Mutating a minibinder against a RelE/ParE family toxin

The starting design was a 93-residue, three-helix minibinder that lay against a mostly helical face of its target, a type II toxin-antitoxin system RelE/ParE family toxin from Alphaproteobacteria.

Target sequence: MTRALKFRPAARRNVKRLAVFLGEAPESIADALIRKLENETDRLRRTPFIGRPLRDTPLREWITRYGRSAYVIRYTVSDKAVTIVRLWHGKENRPR

Starting design: MEGLTEEERRRRLREAAERFERVAAVLQRYLELVERQAAGGDEEAAIEARIVRAFIELLRRKAREARERGIYVSARERAAMYARFERATDYGQ

Predicted complex (target, then binder):
Amino acid sequence: MTRALKFRPAARRNVKRLAVFLGEAPESIADALIRKLENETDRLRRTPFIGRPLRDTPLREWITRYGRSAYVIRYTVSDKAVTIVRLWHGKENRPR
Amino acid sequence: MEGLTEEERRRRLREAAERFERVAAVLQRYLELVERQAAGGDEEAAIEARIVRAFIELLRRKAREARERGIYVSARERAAMYARFERATDYGQ
């Protein structure tokens, strides 16, 4: 039994905006980033409990890195599906 | 394009075409994601896939018009194109 991978409309908008923004730049690495995010969300579909649970909610978060940037994937898990709720660019995570 | 040399105008047209082609190529990747959602039974994704496909075709047509017919789309007009696309995919008629 394999869970489906679903994207809420807001999460699809996040990816769509990223695609347009990166495609506009002449030095874009957008293809590699979109491919990375596809791989990470498929990984969450297959192993959904690796993301950290958010207390008192049904949500989990998974943080992945690409280049100097971090991307946060917020999602839920049911017996039938992993649903990506939001995806956004996180701040650069550097020690102080 | 007023006031540009012929060489500058041709360069700007080529750059505009290349930009449309790049955005179309990246949106093609996004379309693959949406099409997988639609194949899984997501009716909203199926609608979005049709809109994204149409927009990719529009971008490619604008690139050809710039290269072959010298039709330049300004940054303001380009931004309006993206805004209409966003509204169409957000169901904000």
């Amino acid at each position: 039994m394999t869970r489906a991978l679903k994207f809420r409309p807001a999460a699809r908008r996040n990816v769509k905006r990223l695609a347009v923004f990166l495609g506009e730049a002449p030095e874009s690495i957008a293809d590699a980033l979109i491919r990375k995010l596809e791989n990470e969300t498929d990984r969450l579909r297959r192993t959904p409990f690796i993301g950290r649970p958010l207390r008192d909610t049904p949500l989990r978060e998974w943080i992945t890195r690409y280049g100097r940037s971090a991307y946060v994937i917020r999602y839920t898990v049911s017996d039938k599906a992993v649903t990506i709720v939001r995806l956004w660019h996180g701040k650069e995570n550097r020690p102080r | 394009m007023e006031g540009l040399t012929e060489e500058e105008r041709r360069r700007r047209l080529r750059e505009a075409a290349e930009r449309f082609e790049r955005v179309a190529a990246v949106l093609q990747r996004y379309l693959e994601l949406v099409e997988r959602q639609a194949a899984g039974g997501d009716e909203e994704a199926a609608i979005e896939a049709r809109i994204v496909r149409a927009f990719i075709e529009l971008l490619r047509r604008k690139a050809r018009e710039a290269r072959e017919r010298g039709i330049y789309v300004s940054a303001r007009e380009r931004a309006a194109m993206y805004a209409r696309f966003e509204r169409a995919t957000d169901y904000g008629q």

Binder helix 1 ran from target E24, past V20, A19 and V15, to the strand carrying L5 and F7. Helix 3 and the following loop lay along target E24, R17, K16 and R13, while helix 2 reached target R12. All structures and binding outcomes here were computed predictions, not measurements. Each round mutated the template, meaning the best binder so far.

1. The bottom line on V to N at position 26 was improved predicted binding. The valine, in helix 1, had rested against target A19 and A30. Asparagine kept that packing and added a hydrogen bond to the backbone of A19, which probably outweighed the contacts that binder R22 and V23 lost around target E24 and P26. This became the template.

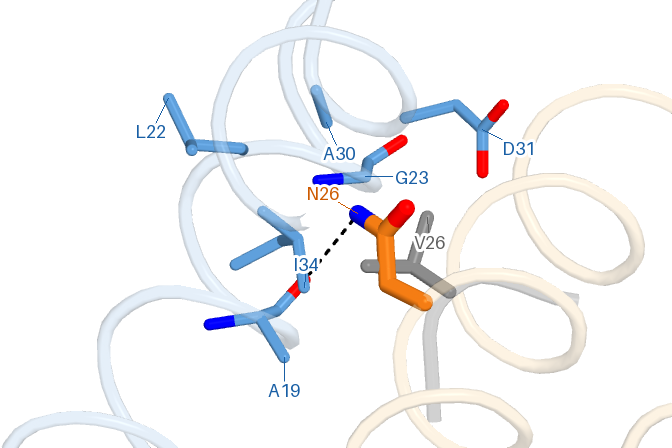
V to N at position 26, with the old side chain gray, the new one orange, and target residues including A19 and A30 blue. Each close-up shows one of several predicted models, with close polar atoms joined by dashes; the discussion ignores those that don't recur across predictions.

2. Y to Q at position 30 was flagged for a large predicted loss of affinity. The tyrosine had lain against target R12, V15 and K16, and with glutamine the binder could not be placed reliably. There were no new contacts to interpret, but helix 1 seemed to depend on a broad aromatic surface here. The template stood.

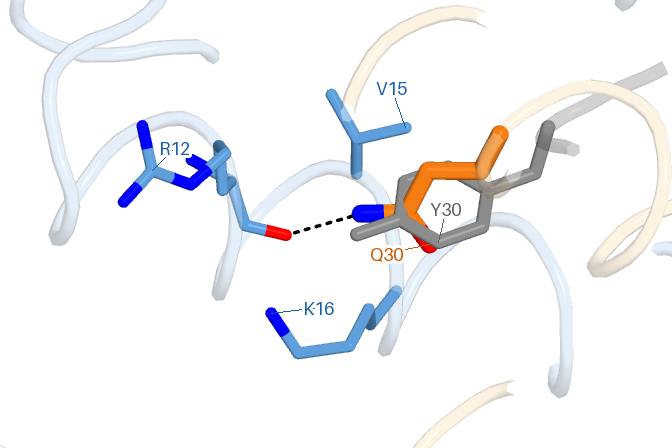
Y to Q at position 30, with target R12, V15 and K16.

3. For E to D at position 32 with Q to Y at position 93, the computed verdict was a loss. Shortening the helix 1 acid removed a close approach to the like-charged target E38, and the C-terminal tyrosine grazed target R13, where glutamine had made no lasting contact. Neither change explained the result, and both were dropped.

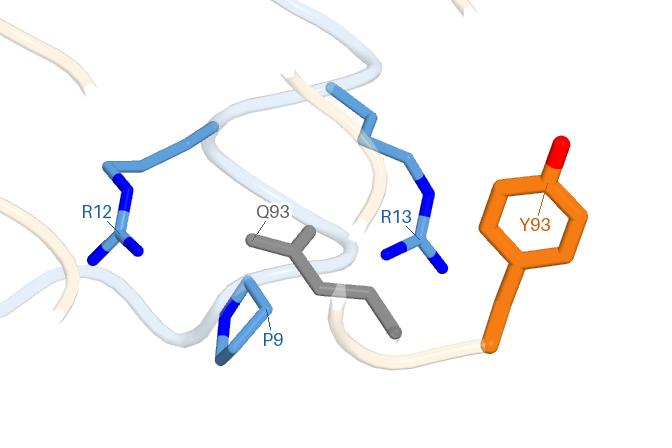
Q to Y at position 93, with target P9, R12 and R13.

4. Taken alone, Q to L at position 37 was predicted to bind less tightly than the template. This helix 1 glutamine had hydrogen-bonded to the backbone of target L5 and F7 and leaned on K6 and F7. Leucine kept only the packing against F7, apparently too little to repay the lost bonds to the strand. Glutamine stayed.

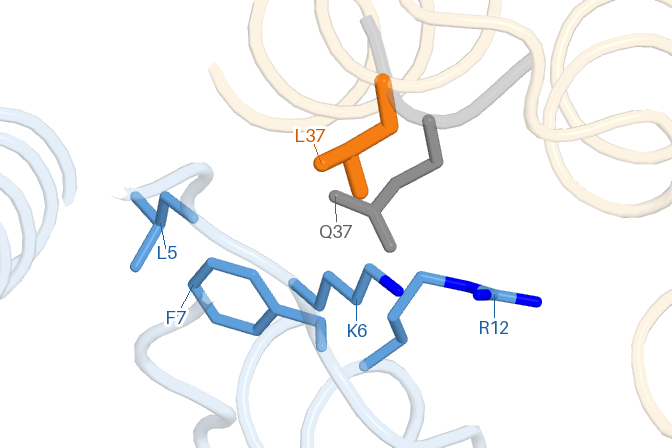
Q to L at position 37, with target L5, K6, F7 and R12.

5. The modelled binding outlook for L to R at position 33 was strongly negative. The helix 1 leucine had nestled against target F7 and R12, and the arginine variant gave no trustworthy pose. A plausible reading was that it replaced hydrophobic packing with a positive charge beside target R12. It was discarded.

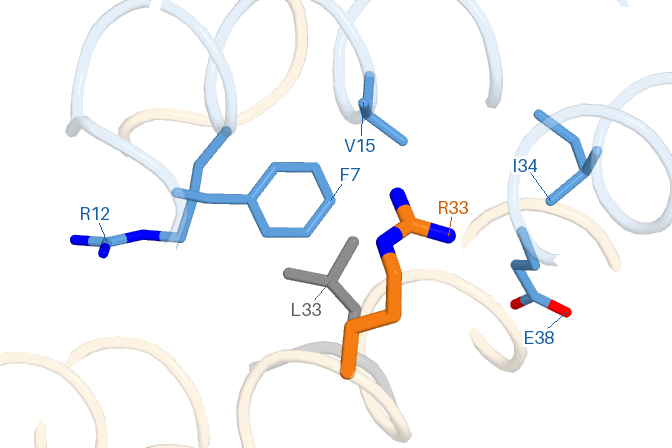
L to R at position 33, laid onto the earlier design's pose, with target F7, R12, V15, I34 and E38.

6. Y to W at position 30 with T to S at position 89 came down to improved predicted binding. Tryptophan kept target R12 and V15 and exchanged K16 for F7, while serine, in the C-terminal loop, preserved the hydrogen bond to target K16. Nearby, binder L27 shifted from target V20 to K16 and A19, and binder Q37 lost its bond to the target F7 backbone. The larger ring reaching F7 was an attractive explanation, though this round did not separate the mutations. Both were carried forward.

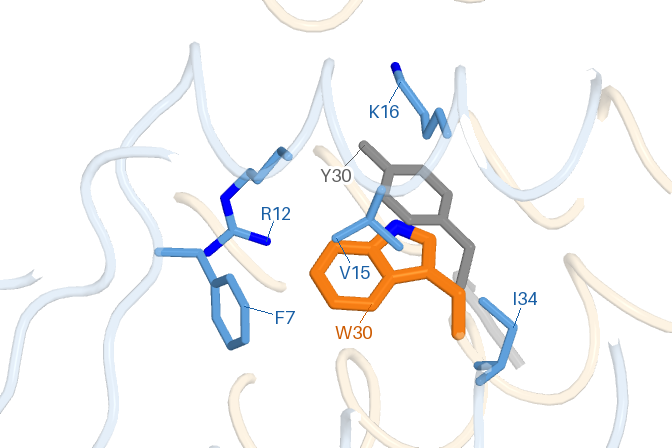
Y to W at position 30, with target F7, R12, V15 and K16.

7. R to L at position 29 with A to K at position 75 registered as a predicted affinity gain. The helix 1 arginine had formed a salt bridge with target D31 but sat close to the positive target R35. Leucine kept the packing against D31 and I34 with neither charge interaction, and binder R36 lost its bridge to target E38. Position 75, in helix 3, made no steady contact before or after. Relief of repulsion may have helped, but the credit belonged to the pair, which entered the template.

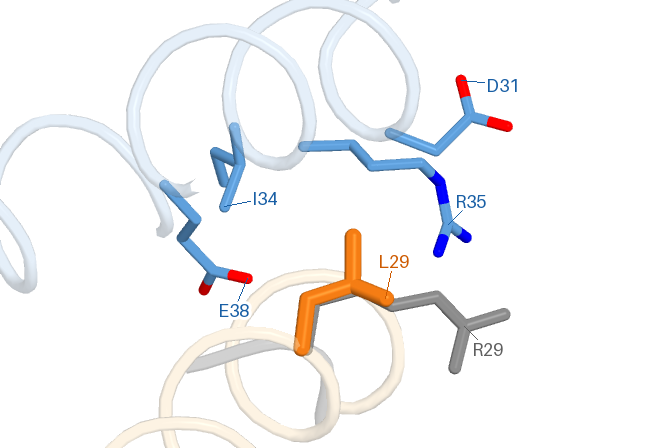
R to L at position 29, with target D31, I34, R35 and E38.

8. The computed verdict on N back to V at position 26 was a loss. Valine gave up the hydrogen bond to the target A19 backbone and touched A30 in place of I34. Binder R22 and V23 recovered the contacts lost in round 1, again suggesting that the backbone bond was worth more. Asparagine was retained.

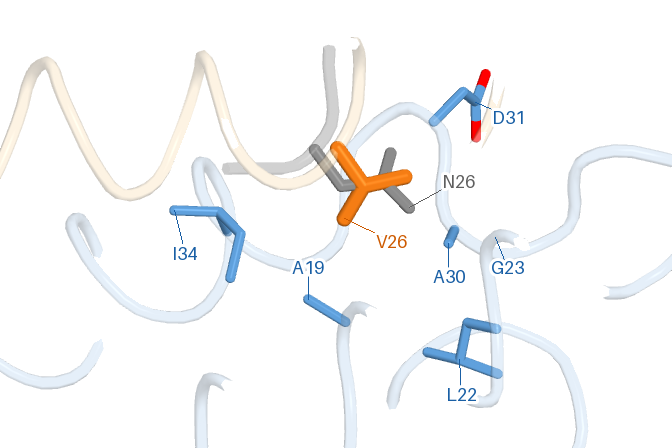
N to V at position 26, with target A19, A30 and I34.

9. Tried again on its own, Q to L at position 37 was predicted to bind more tightly than the template. Leucine kept the contact with target F7 and gave up the bond to the L5 backbone. Why the reversal from round 4? Glutamine had already lost its bond to the F7 backbone, so it probably had less to offer, and binder W30 now touched F7, perhaps favoring a nonpolar neighbor. Leucine was carried forward.

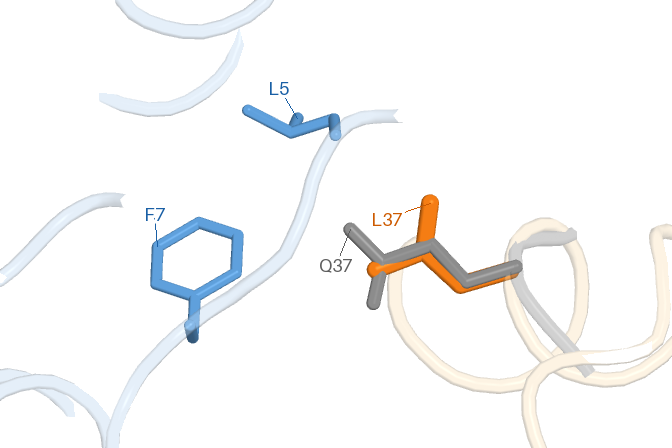
Q to L at position 37, with target L5 and F7.

10. For D to E at position 90, the predicted outlook was neutral. The longer loop residue kept the salt bridge to target R13 and added packing against it, but binder R22 and S89 lost hydrogen bonds to target A25 and R12, respectively. These changes may have cancelled, and the template kept aspartate.

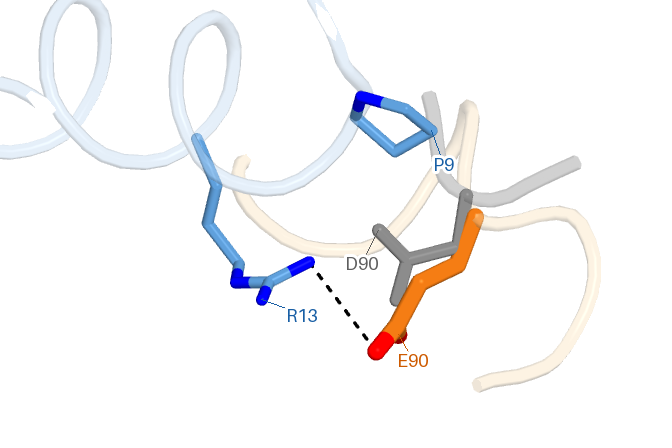
D to E at position 90, with target P9 and R13.

11. The upshot of L to W at position 37 with Y to I at position 91 was poorer predicted binding. Where leucine had touched only target F7, tryptophan also reached K6 and R12 and bonded to the L5 backbone. However, binder E48 lost its salt bridge to target R12, so the bulky ring may have disturbed that site. Loop position 91 had no steady contact either way, though its mutation could also have mattered. Neither was kept.

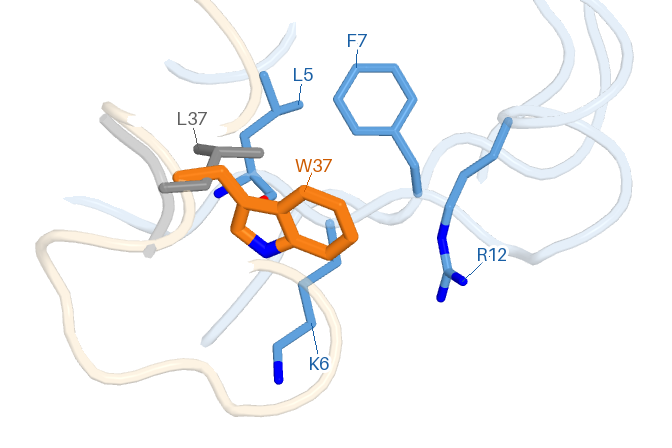
L to W at position 37, with target L5, K6, F7 and R12.

12. S to T at position 89 with D to E at position 90 was flagged as a predicted affinity loss. Threonine still bonded to target K16 and now lay against it, but the backbone hydrogen bond to target R12 disappeared, and binder E90 only brushed target R13, without a salt bridge. Since E90 alone had been neutral, threonine or the combination was the likely cause. The template was unchanged.

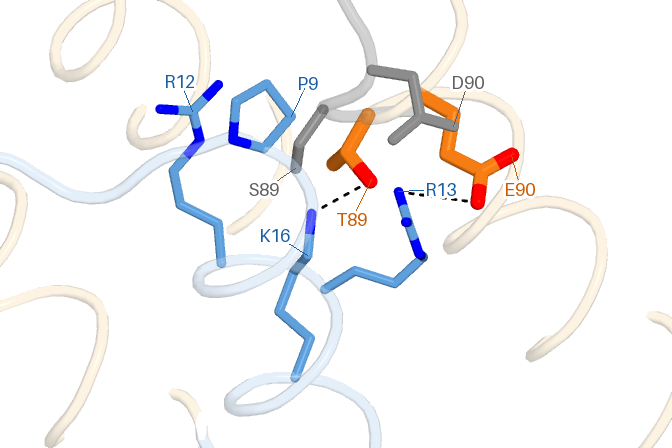
S to T at position 89 and D to E at position 90, with target R12, R13 and K16.

13. On N to V at position 26 with L to R at position 29, the computed verdict was neutral. Valine lost the bond to target A19, and arginine returned beside target R35. Rounds 7 and 8 would have suggested a loss. Regained contacts, including the bridge from binder R36 to target E38, may have compensated, so the effects did not appear simply additive. The template kept N26 and L29.

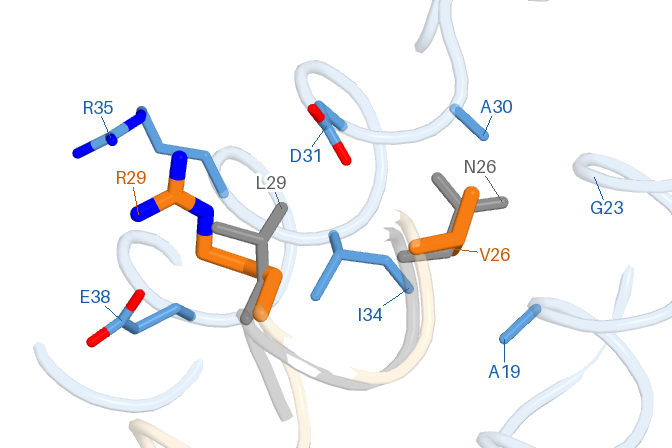
N to V at position 26 and L to R at position 29, with target A19, A30, I34 and R35.

14. Taken together, R to Q at position 78 and E to I at position 86 were predicted to leave binding about as tight as the template's. Helix 3 lost its salt bridges to target E24 and R17, and binder Y82 also let go of E24. Isoleucine lay against target R13, K16 and R17, with a backbone hydrogen bond to K16. Either this offset the losses or the bridges had contributed little. The pair was not adopted.

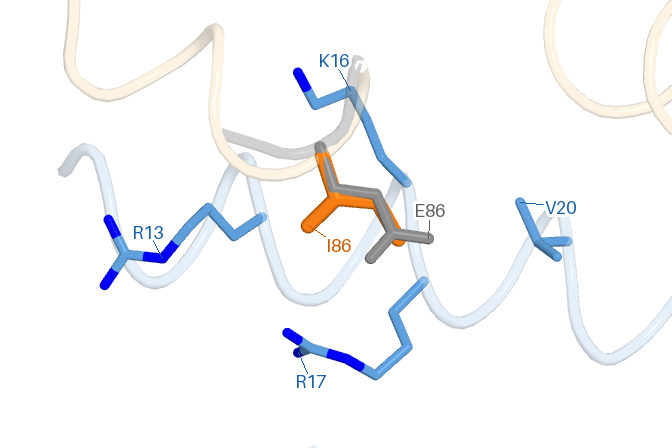
E to I at position 86, with target R13, K16, R17 and V20.

15. With L to H at position 29 and V to A at position 52, the predicted outlook was strongly negative. Leucine had covered target D31, I34 and R35, whereas histidine packed only against I34 and hydrogen-bonded to R35. In helix 2, alanine lost a glancing contact with target K16. Poorer packing at position 29 or weaker support within the binder at position 52 could have contributed, but the contacts did not explain so large a drop. Both were rejected.

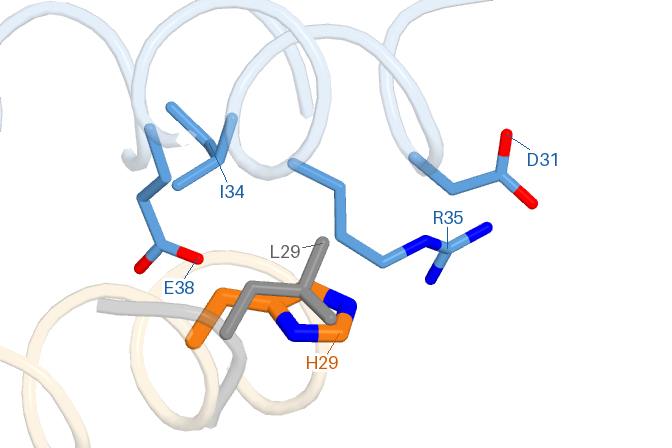
L to H at position 29, with target D31, I34, R35 and E38.

16. The bottom line on A to V at position 66 was essentially unchanged predicted binding. Neither side chain at this helix 2 site engaged the target, and a new hydrogen bond from binder Y91 to target R12 brought no evident benefit. Alanine stayed.

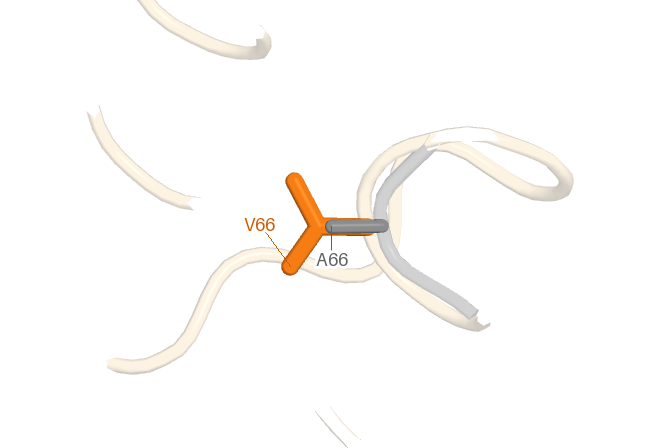
A to V at position 66, with no target residue near enough to draw.

17. L to F at position 33 with E to D at position 44 registered as making little difference to predicted affinity. Phenylalanine kept target F7 and E38 and also reached L5, while the shorter helix 2 acid lost its salt bridge to target R12. A gain may have masked a loss, or both may have been harmless. Neither was taken up.

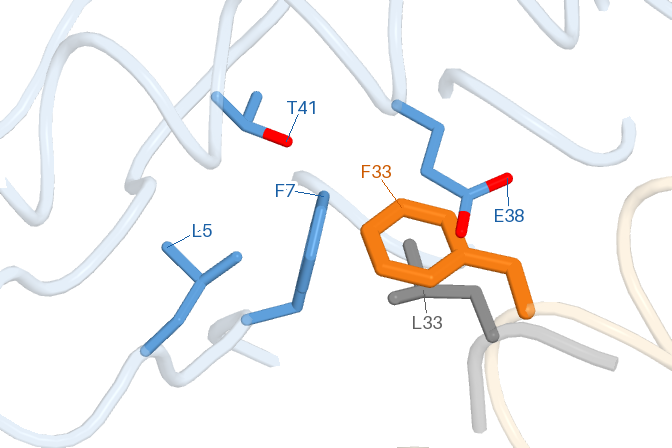
L to F at position 33, with target L5, F7, E38 and T41.

18. The computed verdict on R to N at position 19 was neutral. The helix 1 arginine had lain against target E24 and formed a salt bridge with it. Asparagine offered a hydrogen bond instead, apparently enough at this end of the interface. The template stood.

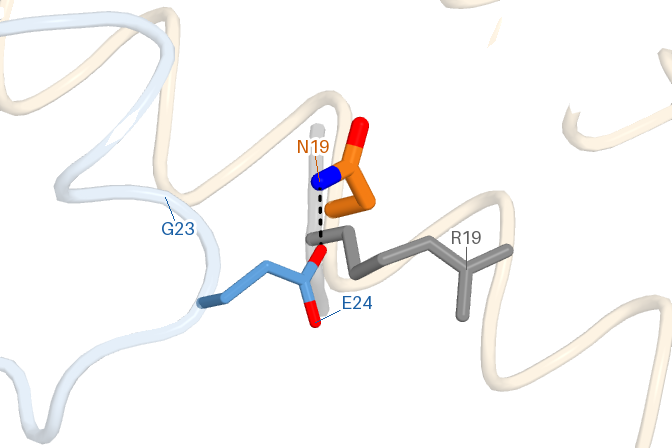
R to N at position 19, with target G23 and E24.

The best design was the template from round 9, which differed from the start by N26, L29, W30, L37, K75 and S89. It was predicted to bind far better than the starting design, through a confidently modelled interface.

Final design: MEGLTEEERRRRLREAAERFERVAANLQLWLELVERLAAGGDEEAAIEARIVRAFIELLRRKAREARERGIYVSKRERAAMYARFERASDYGQ

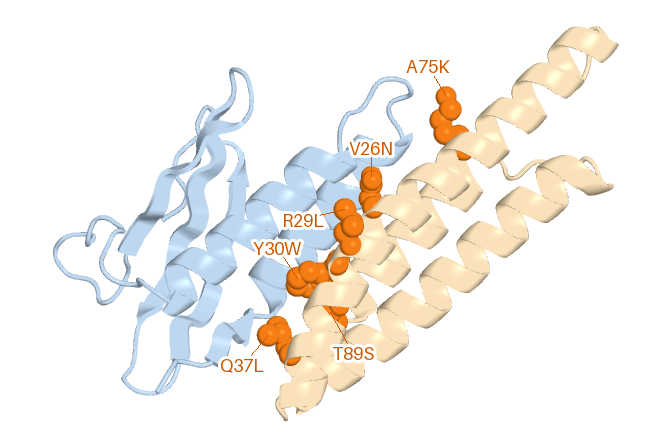
The whole final complex, with the target pale blue, the binder pale orange and side chains that differ from the start as orange spheres.

The predictions favored a binder whose helix 1 presented a largely hydrophobic face to this target. That meant a large aromatic at position 30 against target F7, R12 and V15, leucine or perhaps phenylalanine at 33 against F7, and leucine at 29 over target I34. Leucine at 37 was favored only in the later setting that included binder W30. At position 26, asparagine bonding to the target A19 backbone beat valine whenever it was the only change.

Around that core, the favored design set its acids E44, E48, E86 and D90 against the target's basic stretch of R12, R13, K16 and R17, with a small hydroxyl side chain at 89 bonding to K16. The salt bridges from binder positions 19, 78 and 86 appeared replaceable. The predictions argued most clearly against glutamine at 30 and arginine at 33. On evidence from paired mutations, they also disfavored histidine at 29 with alanine at 52, tryptophan at 37 with isoleucine at 91, aspartate at 32 with tyrosine at 93, and enlarging 89 and 90 together.